A binder to the DUF1983 domain-containing protein of Bordetella pertussis faces a chemically mixed site, where strands, loops and a helical turn place aliphatic side chains beside acids, bases and exposed backbone. Covering the nonpolar groups is favorable, but each polar group covered with them loses its water and needs another partner. The effects on binding described here, like the structures, come from computational prediction and not from laboratory measurement.

The target sequence is MNWGGGDFQFLKSGSDEPCIQPIESSHLDGRLRATWSVQAQVAQDGKVYAAGMALGAYAGEGGQVQTSVYFLADRFAFLNLANGKVSSPFVIQNGQTFLNQAFIGKAWIKSAQVESLDVGKIVAGVMSADRINANSLIAKLASFTTAYVKTAHIGVAQVDTLRLASGAVVTGSHSIISKSLWRGGSELATVAIGSLYLPYGGSVVVFMQYAQSGGRFPFGRNTIVSIDGEIIPNALSNPPDGVAMITWISDTLPEGKTISWSIKARHPVDGTYYISGRVAVLAIQR

The starting design, a helical minibinder of 65 residues, is SRMEIDLEIQEAVIDKLWDKGYSDIQIQKINKQVYKILQSYDLKEAIRRVKKLAKEYGINLDDLN

Computed backbone of the complex, before any changes:
């Protein structure tokens, strides 16, 4: 063992008796040095095996005094004899420290693996963690300021108020019908027209409700309703006055489909035809 | 556009069914079949099939082109 700029050596012991070197104080190269050491060693097959203890005080090159106590061994242990048995509550070997039991007033621990922790002994304060990685969490109550959940499997949920982005579950459109036709002959004029794009496909329900008046009925069909290229023949086409209510329900439509609708009317007689109402389109996307 | 042509075909069928005295419910059932034909086939084949269907209900669409 080298001792801070001076020579240091464990003294050899070759007997059953302890070898104890007295404490020496000397001046070497103008520096103070006091050392004490004890050592036991054996040689086997050309290898030296030693255990020892050294203590010393030494003034280094800068005049600074350093004091040290060193132990040299493959294994360092405190031994306790109780009830005829030897036990070791403290062992250093193989570069590791083993403690049977410890009382620790304060500790700074960089990293720990804990087999079991009795959390009932955490009596006060807040556990701050950057991260918690757990297979399961069981809590009587949890409070979140913000939570990001990628996927949830919920058996039953009670929700006081649910806020969803517009169109998150159901999308749709609506249009107001308001048109008058002065004697326009046999040509169809557009009363209302619209469409709804279904980027994810789904099912569509179209509701139309309108009232028409003022049209003198000629023989023939005067109001023509179409939805997705299908004429709806049971719309009001003959009686010039009345209320029409149309419900149209699609099959499941492919993604990227656009549903269109139109109401067209003609007024081939004297007077003014009026039509007013609403078109509502509701789509349930997947 | 094909949709405009399909609507004209449906109008012609509905008008002739109505003139022949079919009820609104009957016309709706028949026009649903017309619509499915128009959705399923190109224009030439669709017109042929619609003419055949119309003849089953006693209406003549020979002037349809």
């Amino acid at each position: 063992m080298n001792w801070g700029g001076g020579d240091f050596q464990f003294l050899k012991s070759g007997s059953d008796e302890p070898c104890i070197q007295p404490i020496e104080s000397s001046h070497l190269d103008g520096r103070l040095r006091a050392t004490w050491s004890v050592q036991a060693q054996v040689a086997q097959d050309g290898k030296v095996y030693a255990a020892g203890m050294a203590l010393g005080a030494y003034a280094g090159e800068g005049g600074q005094v350093q004091t040290s106590v060193y132990f040299l061994a493959d294994r360092f242990a405190f031994l306790n004899l109780a009830n005829g048995k030897v036990s070791s509550p403290f062992v250093i070997q193989n570069g590791q420290t083993f403690l049977n039991q410890a009382f620790i007033g304060k500790a700074w621990i960089k990293s720990a693996q804990v087999e079991s922790l009795d959390v009932g002994k955490i009596v006060a304060g807040v556990m701050s963690a950057d991260r918690i990685n757990a297979n399961s969490l069981i809590a009587k109550l949890a409070s979140f300021t913000t939570a990001y959940v990628k996927t949830a499997h919920i058996g039953v949920a009670q929700v006081d108020t649910l806020r969803l982005a517009s169109g998150a579950v159901v999308t749709g459109s609506h249009s107001i019908i308001s048109k008058s036709l002065w004697r326009g002959g046999s040509e169809l004029a557009t009363v209302a027209i619209g469409s709804l794009y279904l980027p994810y496909g789904g099912s569509v329900v179209v509701f139309m409700q309108y009232a028409q008046s003022g049209g003198r009925f000629p023989f023939g069909r005067n109001t023509i309703v179409s939805i997705d290229g299908e004429i709806i023949p049971n719309a009001l086409s003959n009686p010039p006055d009345g209320v029409a209510m149309i419900t149209w329900i699609s099959d499941t439509l492919p993604e990227g489909k656009t549903i269109s609708w139109s109401i067209k009317a003609r007024h081939p007689v004297d007077g003014t035809y009026y039509i007013s109402g609403r078109v509502a389109v509701l789509a349930i996307q997947r | 556009s094909r949709m405009e042509i399909d609507l004209e075909i449906q109008e012609a069928v509905i008008d002739k069914l109505w003139d022949k005295g079919y009820s609104d419910i009957q016309i709706q059932k028949i026009n649903k079949q017309v619509y499915k034909i128009l959705q399923s086939y190109d224009l030439k084949e669709a017109i042929r099939r619609v003419k055949k269907l119309a003849k089953e209900y006693g209406i003549n669409l020979d002037d349809l082109n």

Residue numbers above 65 therefore always denote the target. Initially, the binder's first helix lays Met3 and Leu7 against target Gly229, Ile14 against Ile231 and Pro233, and Asp15 against Arg221, while its second helix contributes hydrogen bonds from Asn31 and Tyr35. Each mutant is compared with the parent sequence, meaning the best design up to that point.

The first mutant, Ile14Ser + Trp18Val, is predicted to fall far below the parent sequence. In the parent, Ile14 covers target Ile231 and Pro233, and Trp18 rests on Gly220. The mutant cannot be placed with confidence. Both edits remove nonpolar bulk, a plausible cause, although their effects cannot be separated.

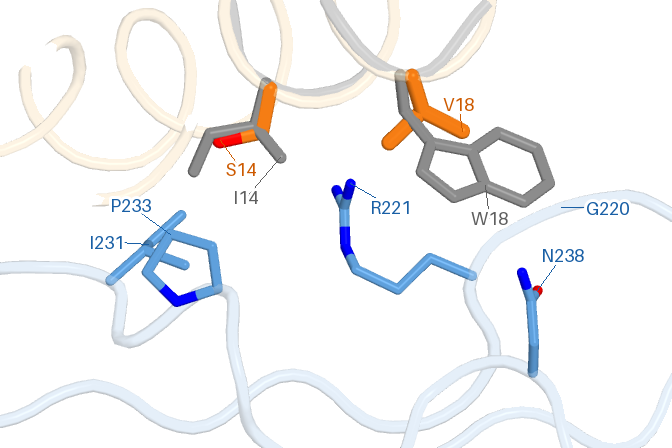
Ile14Ser + Trp18Val overlaid on the earlier pose near Gly220, Ile231 and Pro233, with old side chains gray, new ones orange and target residues blue. Dashes in these pictures mark polar contacts in a single prediction; some don't hold up in repeat predictions, and the text doesn't count them.

Bearing Gln10Asn + Gln28Glu, the binder is expected to bind much less strongly, and its pose is uncertain. Gln10 had hydrogen-bonded to the target backbone at Gly229 and Ile231, whereas Gln28 only grazed Pro233 and Asn234. Asparagine keeps the amide but may be too short to deliver it; the added acid could also contribute.

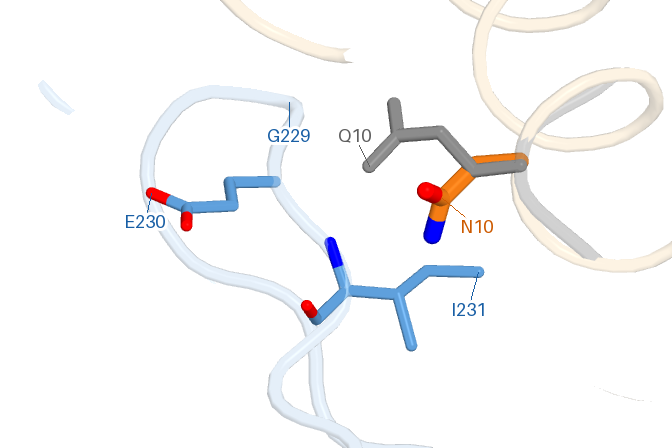
Gln10Asn overlaid on the earlier pose beside target Gly229, Glu230 and Ile231.

With Glu11Phe + Gln39Arg, predicted binding is worse. Glu11 had lain against target Ile224, and Gln39 at the fringe of Asp228. An aromatic ring near isoleucine and a base near aspartate both seem reasonable, but no reliable pose emerges, and the contacts leave the decline unexplained.

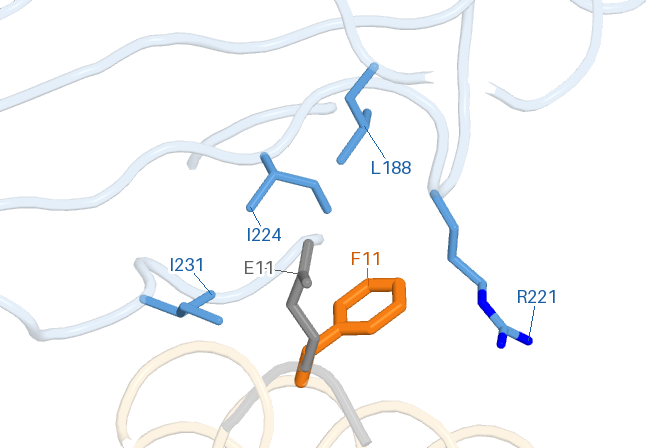
Glu11Phe with target Leu188, Arg221, Ile224 and Ile231.

The model indicates that Asp15Leu + Glu56Lys strengthens the interface. Asp15 had formed a salt bridge with target Arg221; in a shifted pose, Leu15 instead lies against Leu188 and Arg266, whose side chains both offer aliphatic surface. Binder Glu11 gains Leu188 and Lys264, and Met3 gains Asp228, while Ile14 and Ile27 leave Pro233 and Gln10 loses its bond to Ile231. Position 56 has no lasting target contact in either form, so leucine is the likelier cause, though it is not tested alone. Both edits enter the parent sequence.

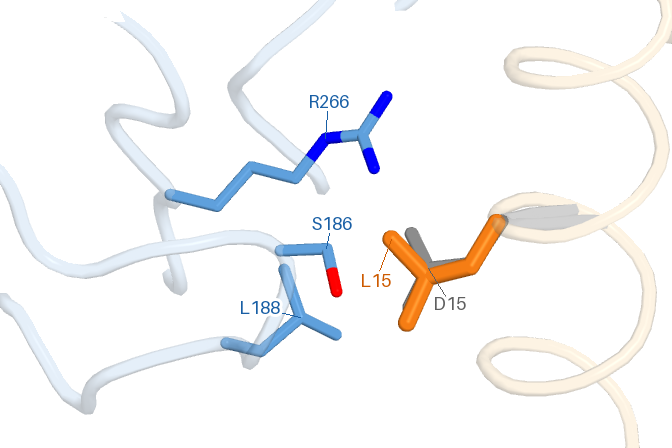
Asp15Leu near target Ser186, Leu188 and Arg266, with the earlier binder overlaid on the new pose.

Against this new parent sequence, Glu11Asp + Asn31Glu ranks far lower in the prediction. Glu11 now spans target Leu188 and Ile224 and forms a salt bridge with Lys264, while Asn31 only brushes Ile231. The mutant has no dependable pose. Aspartate may lack the necessary reach, and Glu31 would bring a charge toward a nonpolar side chain.

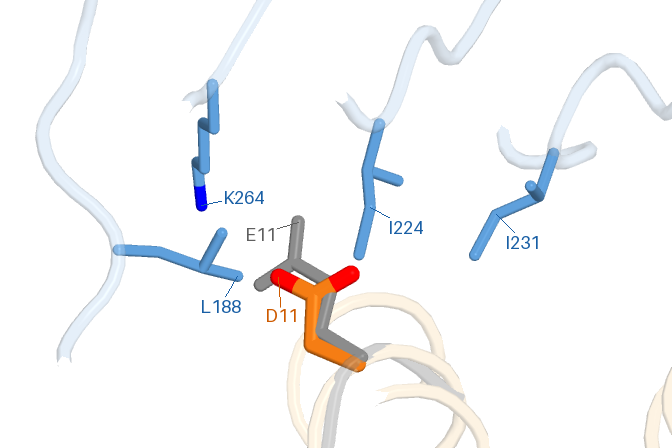
Glu11Asp overlaid on the earlier pose among target Leu188, Ile224, Ile231 and Lys264.

Carrying Asp19Trp + Tyr22Phe, the binder is computed to bind far more weakly, with no trustworthy placement. In the parent, Asp19 pairs with target Arg266, and the backbone of Tyr22 hydrogen-bonds to Arg221. Phenylalanine could in principle keep a backbone bond, whereas tryptophan cannot keep a salt bridge, which casts more suspicion on position 19.

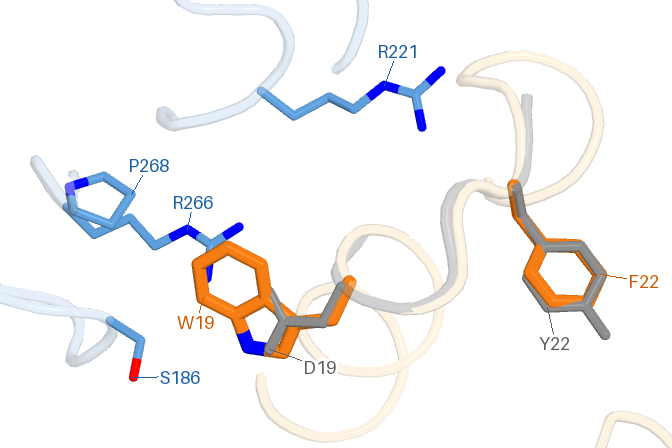
Asp19Trp + Tyr22Phe overlaid on the earlier pose near target Arg221, Arg266 and Pro268.

For Glu11Asp + Leu15Lys, the expectation is much poorer binding. The edits shorten the partner of target Lys264 and put a positive charge where leucine had met Leu188 and Arg266. Repulsion from the arginine is plausible, but the mutant's position is unresolved and either edit could be responsible.

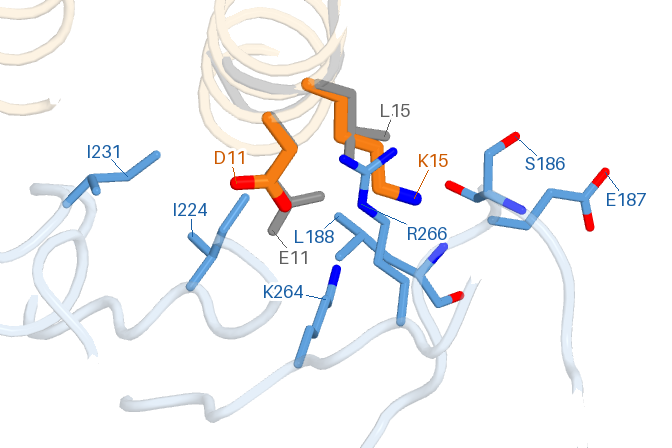
Glu11Asp + Leu15Lys overlaid on the earlier pose near target Leu188, Lys264 and Arg266.

According to the model, Met3Glu + Asn31Asp greatly weakens the interface, leaving no well-defined pose. Met3 had rested on target Asp228 and Gly229, and Asn31 had scarcely met Ile231. Both new side chains are acidic, and the target loop carrying Asp228 and Glu230 may repel them.

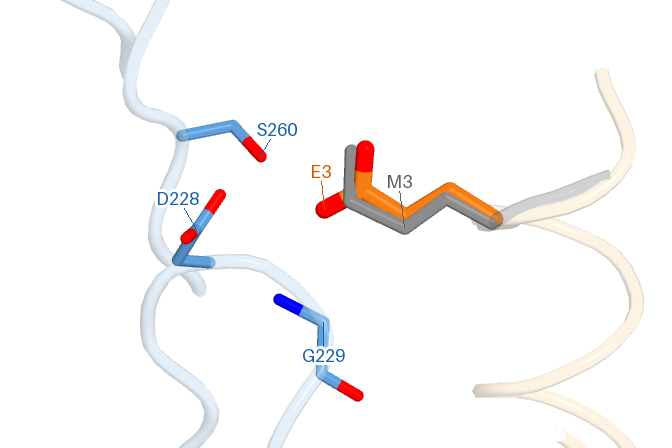
Met3Glu overlaid on the earlier pose beside target Asp228, Gly229 and Ser260.

The single edit Gln10Phe is predicted to underperform the parent sequence by a wide margin. Phenylalanine keeps the contact with target Ile231 but cannot reproduce glutamine's hydrogen bond to the Gly229 backbone, and binder Tyr35 loses Glu230. Nonpolar contact alone is apparently insufficient at this position.

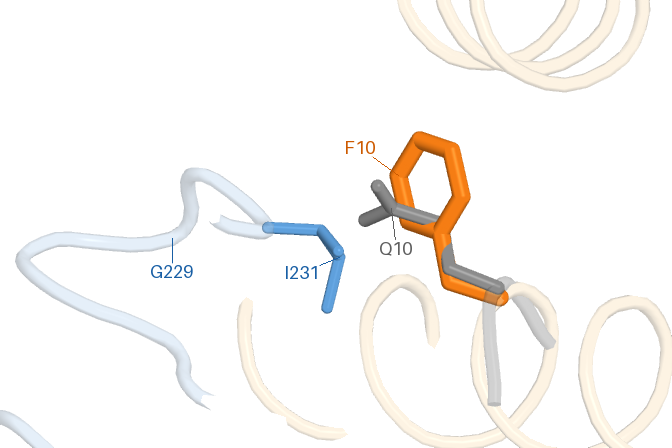
Gln10Phe beside target Gly229 and Ile231.

With Leu7Lys + Trp18Tyr in place, the binder is expected to bind less strongly. Leu7 had contacted target Ser226 and Ile231; Lys7 hydrogen-bonds to Ser262 but approaches the like charge of Lys264. Trp18 had covered Arg221 through Ile224, whereas the smaller Tyr18 meets only Arg221 and Asn234. Although Leu15 gains Ile224, Met3 leaves the target loop and Gln10 loses its bond to Gly229. Repulsion and reduced coverage may both matter.

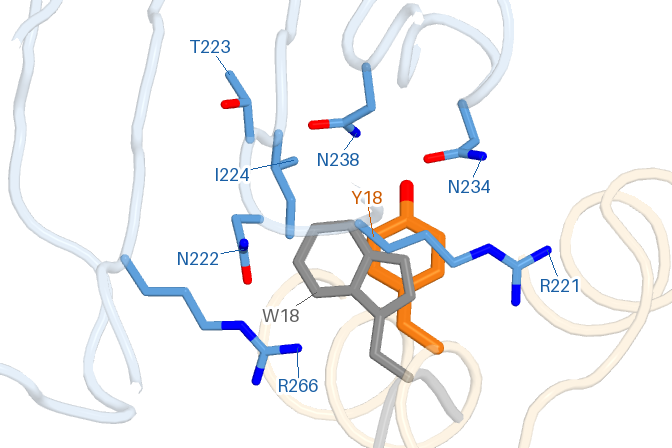
Trp18Tyr with target Arg221 through Ile224, Asn234 and Arg266.

The Met3Gln + Asp6Asn mutant binds better in the prediction. Gln3 retains methionine's contacts with target Asp228 and Gly229 and adds hydrogen bonding to the side chain and backbone of Asp228, although binder Asp24 loses a salt bridge to Arg221. A neutral amide seems suited to this acidic loop. Position 6 makes no persistent contact before or after, but removing its charge could also help. Both edits are carried forward.

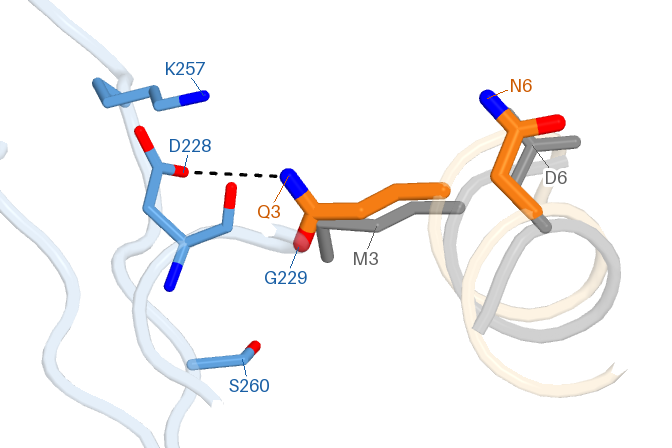
Met3Gln + Asp6Asn with target Asp228, Gly229, Lys257 and Ser260.

Modelling suggests that Gln3Ser + Glu11Met severely weakens the interface. Ser3 loses glutamine's hold on target Asp228 and Gly229, and Gln10 no longer bonds to Gly229. Met11 still touches Leu188, Ile224 and Lys264 but cannot form the salt bridge. Polar anchoring thus diminishes at both edited positions, and either loss may account for the result.

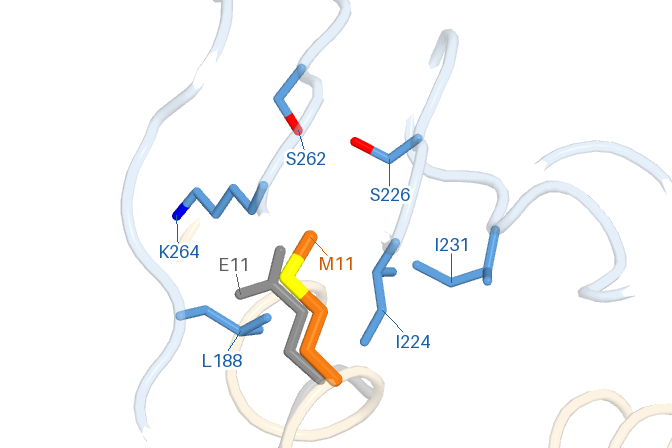
Glu11Met among target Leu188, Ile224, Ile231 and Lys264.

Relative to the parent sequence, Gln3Ala + Gln28Trp has a far lower predicted standing. Alanine, like serine, makes no stable contact with the target loop. Trp28 stays against Pro233 but forfeits the hydrogen bond that Gln28 made to its backbone, and binder Leu7 loses Ile231. The larger ring appears not to compensate for these losses.

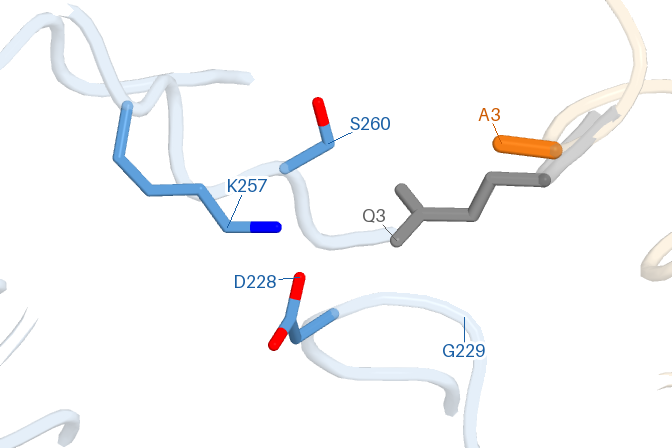
Gln3Ala near target Asp228, Gly229 and Ser260.

Bearing Asn31Gln alone, the binder is predicted to bind more strongly. Where asparagine only skimmed target Ile231, glutamine hydrogen-bonds to its backbone and nestles against Ile231, Pro233 and Leu236. The extra methylene probably supplies both reach and nonpolar surface. Gln10 regains its bond to Ile231 and Asp24 its salt bridge to Arg221, while Leu7 trades Ser226 for Gly229. Gln3 loses its packing and side-chain bond with Asp228, so these are apparently not indispensable. The edit joins the parent sequence.

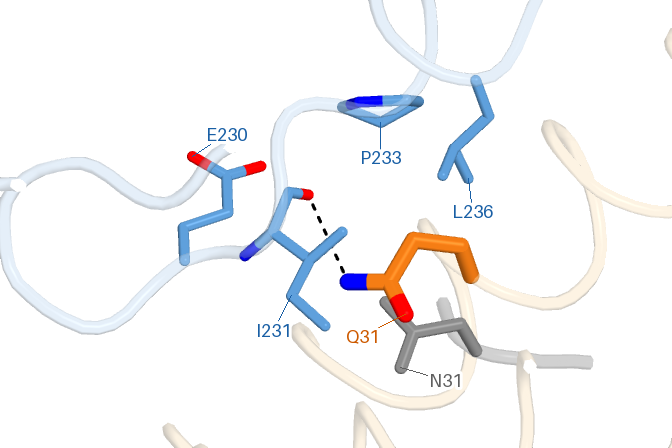
Asn31Gln with target Glu230, Ile231, Pro233 and Leu236.

In the case of Glu11Asp + Tyr22Thr, computed binding is far worse and the pose unreliable. The parent's Glu11 contacts target Leu188 and pairs with Lys264, and its Tyr22 backbone bonds to Arg221. Every mutant containing Asp11 has fared badly, consistent with a need for length, but each carries another edit; here threonine might disturb the binder's loop.

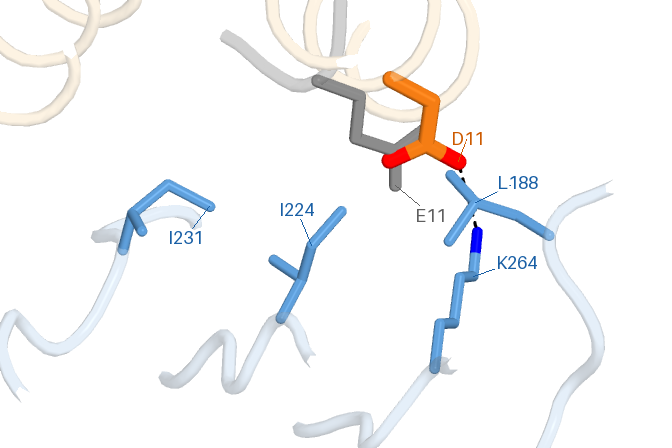
Glu11Asp overlaid near target Leu188, Ile224, Ile231 and Lys264.

The model has Ile14Arg weakening the interface sharply. Isoleucine had sat among target Ile224, Ile231 and Leu236. Arginine keeps Ile224 and Ile231 but loses Leu236, and the bonds from Gln10 and Gln31 to the target backbone disappear, despite new contacts for Leu7 and Leu15. A long, charged side chain probably fits this hydrophobic patch poorly and unsettles its neighbors.

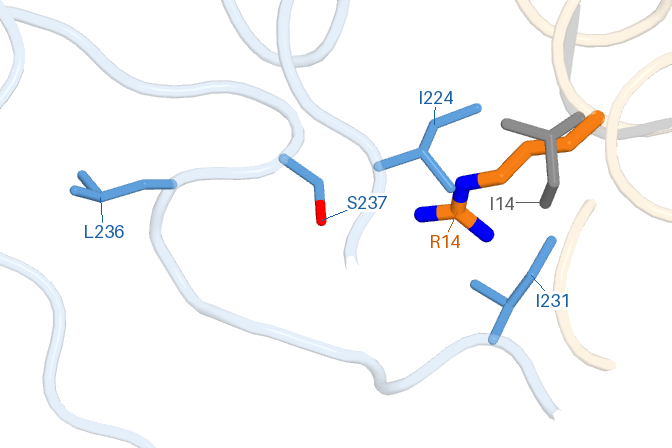
Ile14Arg among target Ile224, Ile231, Leu236 and Ser237.

The Gln10Glu mutant is predicted to trail the parent sequence by far. Glutamate still touches target Ile231, but the hydrogen bonds to Gly229 and Ile231 vanish; Gln31 also loses Ile231, and Ile14 loses Leu236. Since the shape is almost unchanged, the likely cause is the exchange of an amide for a carboxylate, which cannot donate to backbone carbonyls.

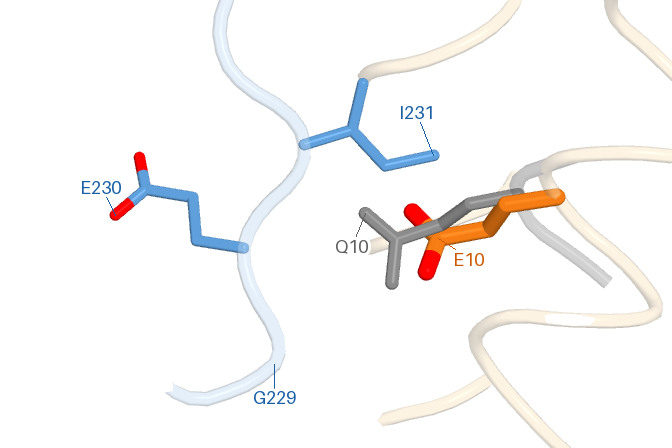
Gln10Glu beside target Gly229, Glu230 and Ile231.

The best design overall carries Met3Gln + Asp6Asn + Asp15Leu + Asn31Gln + Glu56Lys. It is predicted to bind far better than the starting design, through a confidently modelled interface.

Its sequence is SRQEINLEIQEAVILKLWDKGYSDIQIQKIQKQVYKILQSYDLKEAIRRVKKLAKKYGINLDDLN

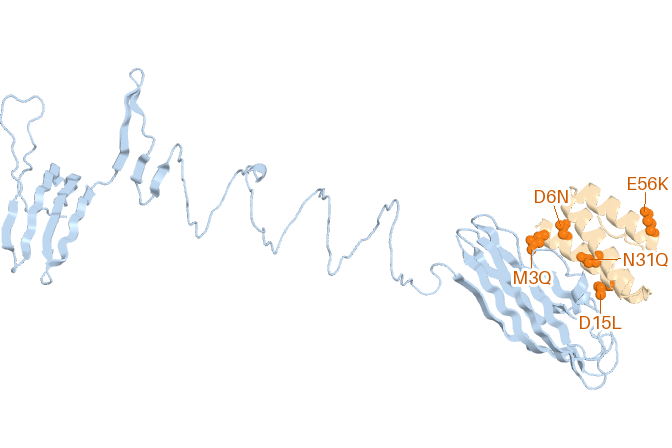
The whole final complex, with the target pale blue, the binder pale orange and side chains that differ from the start shown as orange spheres.

For this target, the predictions favor a nonpolar center bordered by well-placed polar groups. The best evidence, from single edits, supports glutamine at binder positions 10 and 31, where long neutral amides reach the target backbone at Gly229 and Ile231, and isoleucine at 14, against Ile224, Ile231 and Leu236. Paired edits suggest, less firmly, leucine at 15 against Leu188 and Arg266, tryptophan at 18 across Arg221 through Ile224, and leucine at 7 with glutamine at 3 beside Gly229. At the margins, Glu11, Asp19 and Asp24 supply acids for target Lys264, Arg266 and Arg221, respectively. The predictions disfavor charge at positions 10 and 14 and an aromatic ring at 10. More tentatively, they argue against acids at 3 and 31, lysine at 7 or 15, and shortening the side chains at 3, 10, 11, 14 or 18.